Substitutions in a minibinder against a Bacteroidota four helix bundle protein

The target was a four helix bundle protein from Bacteroidota: MKNVNFRKEPLYQKAEEILQMVHRIVDLIPEDDEMLKSTGGFMMDDALRLPAKIAGAMGADLYDLQMENAAIIRKSARDIYVSCNHFFAANFKETEYLHLLRETIEEFRILFAEWVKTFDPWNYIIDRWGLFNPPGVNYDDKDPDDDIPFDNPFNTDDPE

The starting minibinder was: GDEEFKERLADLIERNLMAIEAGLELLLMALESGRFNINILAVLAQELADLIQDAVINIRTLIRQRIRELRNGGITKREYNRRWREGRFRRR

Structure prediction before any mutation:
């Protein structure tokens, strides 16, 4: 398959579902509850990151970029889950919807775990920070592609 | 060969353009909601910038790998990586 439409991928669709649920929760926050409005803002930031980072990871073939996006997705989803505690503590009226949100995040986690298995550990550039390298690759390994001249009119910064 | 590389490049460009479109749609959704929160706009601007930078990295890397393949008798980057990683425990 040469053209992957990530919008049809179950993981992306679940991320959109979470985003819609967070959006509704934020809309229901009482106007004068400054603590919940602050929490809701962070939840909305996290929910927006889910589809954006999934789209980026599914656009990439490189292992370290896929892993970097995956790490951010994982953190964002966990933070939404944990943020529900502020709503429970504040006696937010839509407690059943918060539980449904947490269940939806658990479904997302399962899809996420299966998706991470698809990353290709043989198609990579070396992560010089040592975090997102496949097994057996060290941060200080020589990469022979670094010596290849690249005359490209689209001037891009080489992170190495 | 050359036709396979062109197909891979076109596919990579298309996938990265689709990712950038998704980032723009998220920004439009935020603006249409009537929520003018500077923090949300800053997050989405950063996400869009990240998508564009990733697109450049992806495309540049594929081109560099193809140049190496042509210089080294057609050995793909994937095959080079396999030989390198398998050979590390035999270096002595």

All structures were computer models, and all effects on binding were predicted from them rather than measured.

The first candidate changed E to F at position 14, in the binder's first helix. Judged against the starting design, it made no appreciable difference to predicted binding. E14 had rested against target N3 and hydrogen bonded to it, whereas the phenylalanine lay against target V4. A nonpolar contact may have made up for the polar one. The starting design was kept.

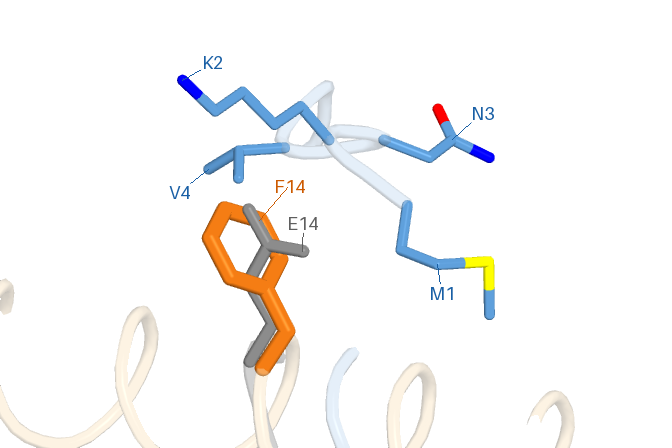
E to F at binder position 14, with the old side chain in gray, the new one in orange and target M1, K2, N3 and V4 in blue. Each close-up shows one of several predicted models, with close polar atoms joined by dashes; the text counts only contacts that most of the models share.

The next candidate changed R to W at position 82, in the third helix. Put simply, the binder was predicted to stick much as before. Both side chains leaned on target W122, so an aromatic partner seemed to offer that ring no more than arginine did. The substitution was set aside.

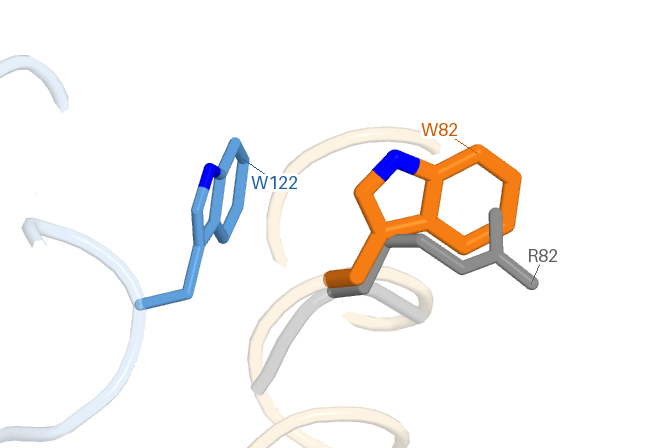
R to W at binder position 82, beside target W122.

With R to W at position 60, in the second helix, the binder was predicted to underperform the best design so far. Tryptophan met target F150 as arginine had, but binder I63 lost contact with F150 and binder I67 with target I148. The bulky ring may have displaced this target loop, at a cost that new backbone hydrogen bonds elsewhere did not repay. R60 stayed.

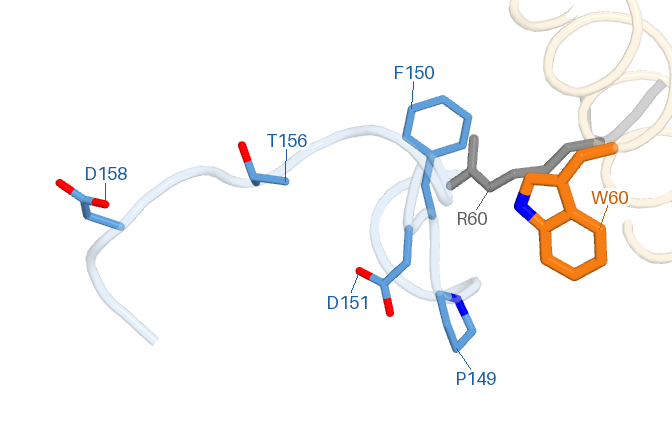
R to W at binder position 60, with target P149, F150 and D151.

Carrying E to Q at position 14, the binder was expected to attach about as firmly as the starting design. Glutamine only grazed target M1 and N3, without glutamate's hydrogen bond to N3. Together with the phenylalanine result, this suggested that neither the bond nor the charge mattered much. E14 was retained.

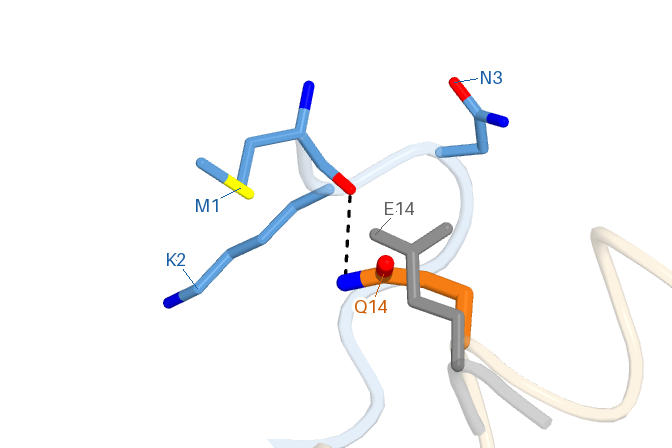
E to Q at binder position 14, near target M1, K2 and N3.

Another candidate changed Y to F at position 80, in the third helix. All told, its predicted binding was essentially unchanged. Either ring sat against target P144, a common pairing for proline, so the tyrosine hydroxyl appeared dispensable. The starting design remained the best design so far.

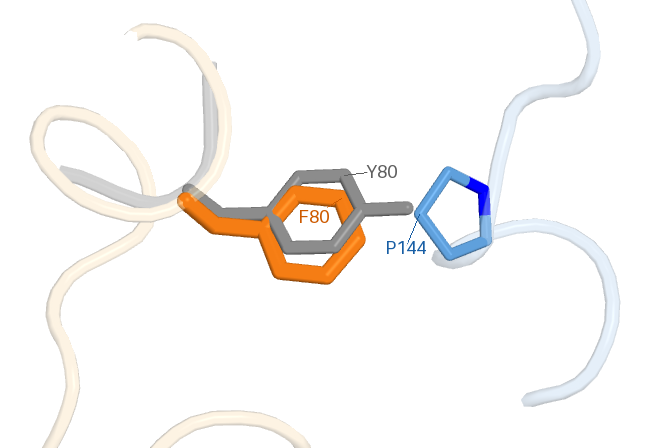
Y to F at binder position 80, beside target P144.

Judged against the best design so far, L to A at position 44, in the second helix, improved predicted binding. Alanine still touched target L48, as leucine had. In addition, binder E47 now reached L48, and binder N39 formed a hydrogen bond with target D45. The smaller side chain probably let the helix settle closer to the target while keeping the spot nonpolar. A44 was carried forward.

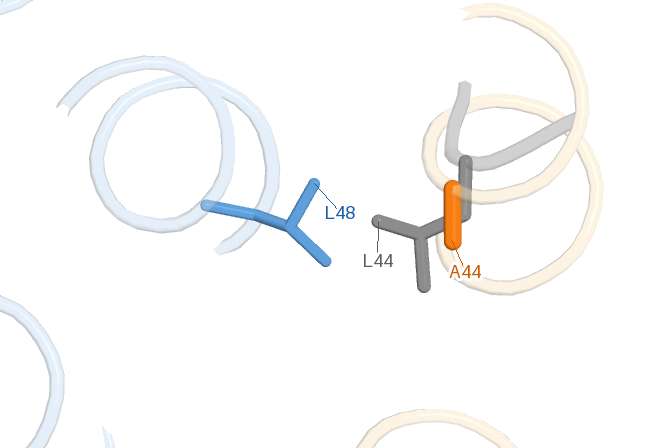
L to A at binder position 44, beside target L48.

The next candidate changed R to L at position 15, in the first helix, and was predicted to stick less tightly than the A44 design. Arginine had formed a salt bridge with target D61 and hydrogen bonds to the backbone of target M58 and G59. Leucine could supply neither and only skimmed the surface. Binder R8 picked up a salt bridge to D61, apparently without making good the loss, and the bond from binder N39 to target D45 also disappeared. R15 was kept.

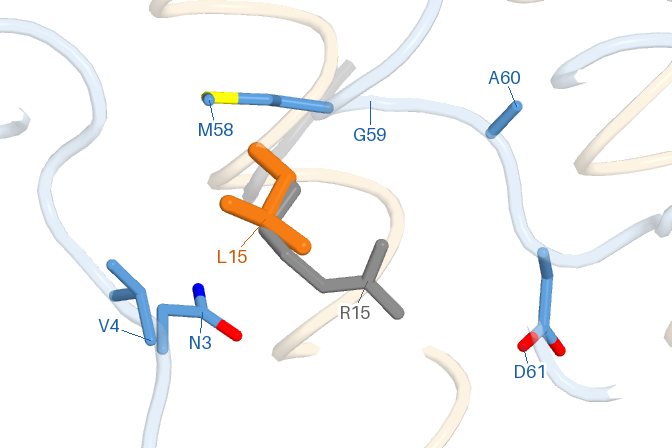
R to L at binder position 15, with target V4, M58, G59 and D61.

With R to T at position 78, in the third helix, the binder roughly matched the best design so far in predicted binding. Threonine kept the contact with target W122 but gave up arginine's salt bridge to target D120, and binder R88 lost its bridge to target D141. Those charge pairs therefore seemed to add little. The substitution was not adopted.

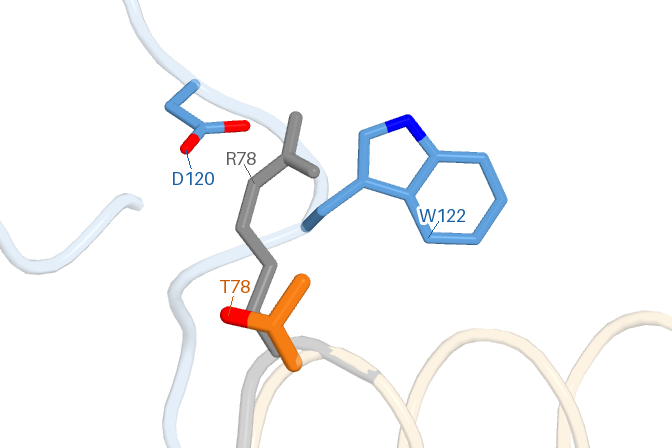
R to T at binder position 78, with target D120 and W122.

Carrying E to V at position 7, in the first helix, the binder was expected to hold on with about equal firmness. Glutamate had only brushed target M1, and valine found no lasting partner. The position probably lay too far out on the rim to matter, and it was left as it was.

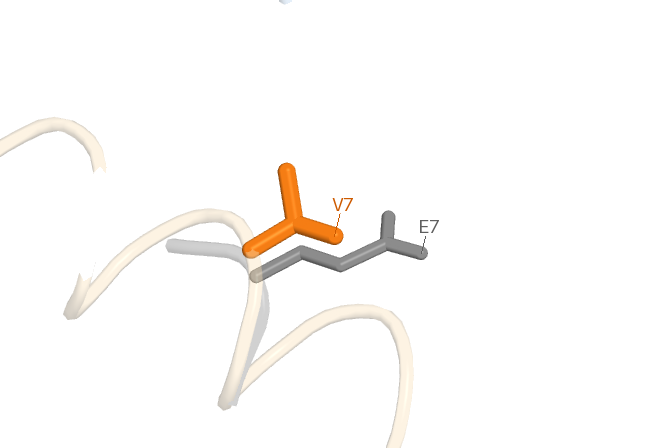
E to V at binder position 7, with no target residue near enough to be drawn.

All told, the candidate with N to Q at position 39, in the second helix, was predicted to bind no differently, and it was set aside. The longer amide lost the hydrogen bond to target D45 and made no stable contact in its place. That bond had appeared along with A44, so it was unlikely to be the main source of the earlier gain.

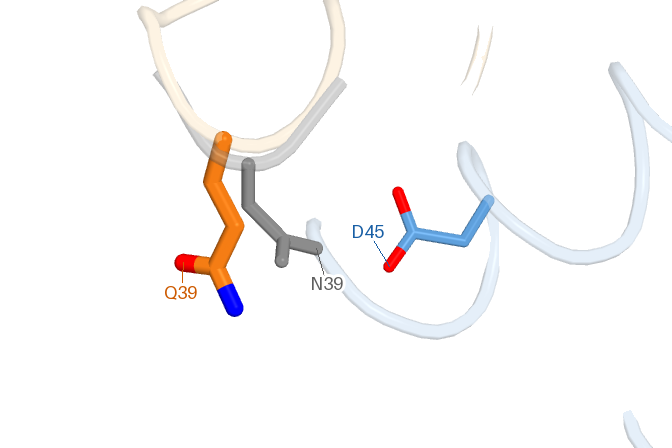
N to Q at binder position 39, near target D45.

Compared with the best design so far, R to K at position 15 left predicted binding about the same. Lysine lost the backbone hydrogen bonds but kept the salt bridge to target D61 and rested against target N3 and G59. Set beside the leucine result, this pointed to positive charge as the important feature here. Arginine remained in the design.

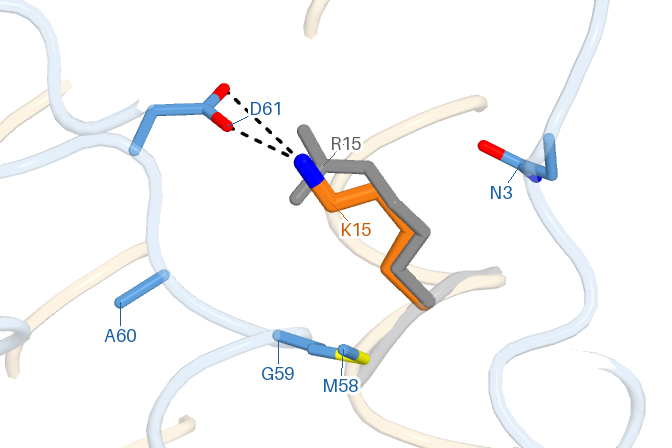
R to K at binder position 15, with target N3, M58, G59 and D61.

A further candidate changed R to E at position 71, in the second helix, and was predicted to stick much as before. Arginine had scarcely reached target I148, and glutamate had no consistent contact, which may explain why reversing the charge was tolerated. Binder Q65 gained a hydrogen bond to target N123 while polar contacts elsewhere lapsed. R71 was retained.

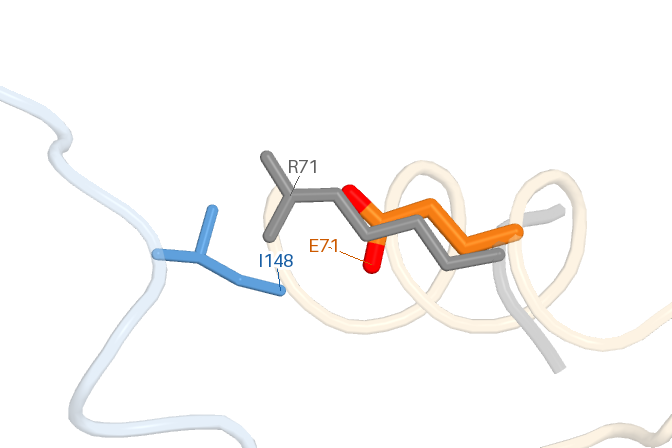
R to E at binder position 71, near target I148.

With R to M at position 35, in the loop after the first helix, the binder came out level with the best design so far in the predictions. In this comparison arginine made only glancing contact with target E31, and methionine had no regular partner. R35 paired with target D27 in some other models, but that bridge seemed too changeable to be an anchor. The substitution was dropped.

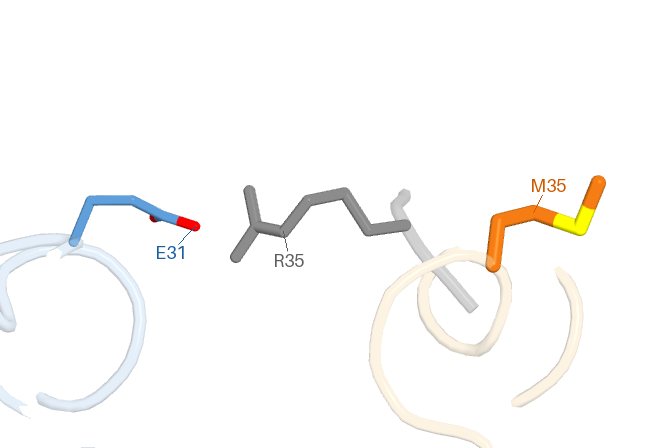
R to M at binder position 35, near target E31.

Carrying R to F at position 68, in the second helix, the binder was expected to attach more firmly than the best design so far. Arginine had lain against target P144 and D145, forming a salt bridge with the latter, whereas phenylalanine touched only P144. Binder T61 also gained contact with target I125, and binder Q65 hydrogen bonded to target N123. A flat, nonpolar ring may have suited the proline better and seated the helix more snugly. The Q65 bond was a less likely cause, having appeared before without a net benefit. F68 was carried forward with A44.

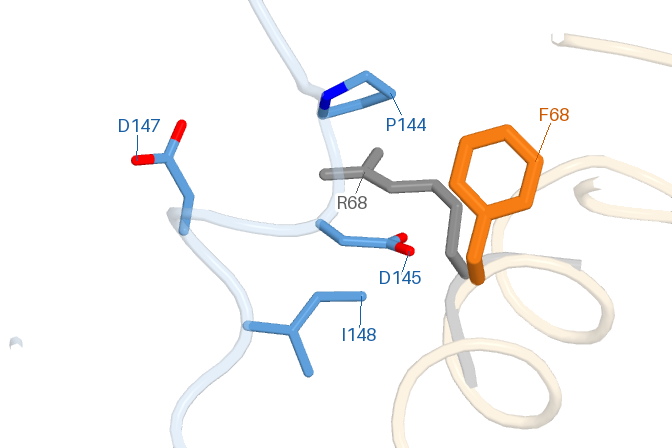
R to F at binder position 68, with target P144, D145, D147 and I148.

The next candidate changed R to M at position 88, in the third helix. Overall, it was predicted to bind about as well as the design with A44 and F68. Methionine made no persistent contact, losing arginine's salt bridge to target D141 and its hydrogen bond to the backbone of target G136. Binder W84 gained a hydrogen bond to D141, which may have compensated. R88 stayed.

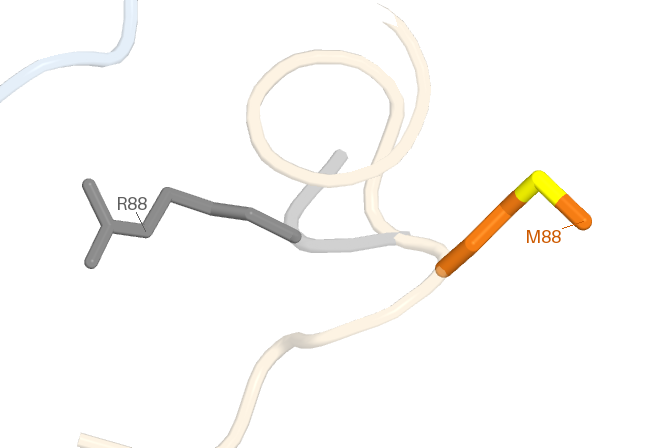
R to M at binder position 88, with the old binder overlaid on the new pose and no target residue near enough to be drawn.

The best design overall combined L to A at position 44 with R to F at position 68. It ranked far above the starting design in predicted binding, and its interface was modelled with confidence. Its sequence was: GDEEFKERLADLIERNLMAIEAGLELLLMALESGRFNINILAVAAQELADLIQDAVINIRTLIRQRIFELRNGGITKREYNRRWREGRFRRR

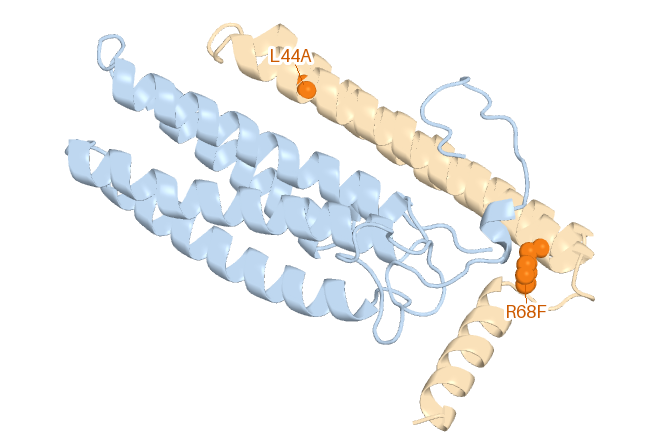
The final complex, with the target in pale blue, the binder in pale orange and the substituted side chains A44 and F68 as orange spheres.

The predictions favored a small nonpolar side chain at binder position 44 against target L48, an aromatic ring at 68 against target P144, and a positive charge, either arginine or lysine, at 15 beside target D61. At 60 they preferred arginine, with binder I63 and I67 staying against target F150 and I148. The final model also placed nonpolar binder M18, A22 and L26 against target F6, P51 and A52, acidic binder E47 and D50 against the patch formed by target R49 and K53, and binder N81 and R85 against target W122 and Y124, although these positions were never varied. The substitutions tried at binder positions 7, 14, 35, 39, 71, 78, 80, 82 and 88 made little predicted difference. The choices to avoid, on these predictions, were the bulk of leucine at 44, tryptophan at 60 and an uncharged side chain such as leucine at 15.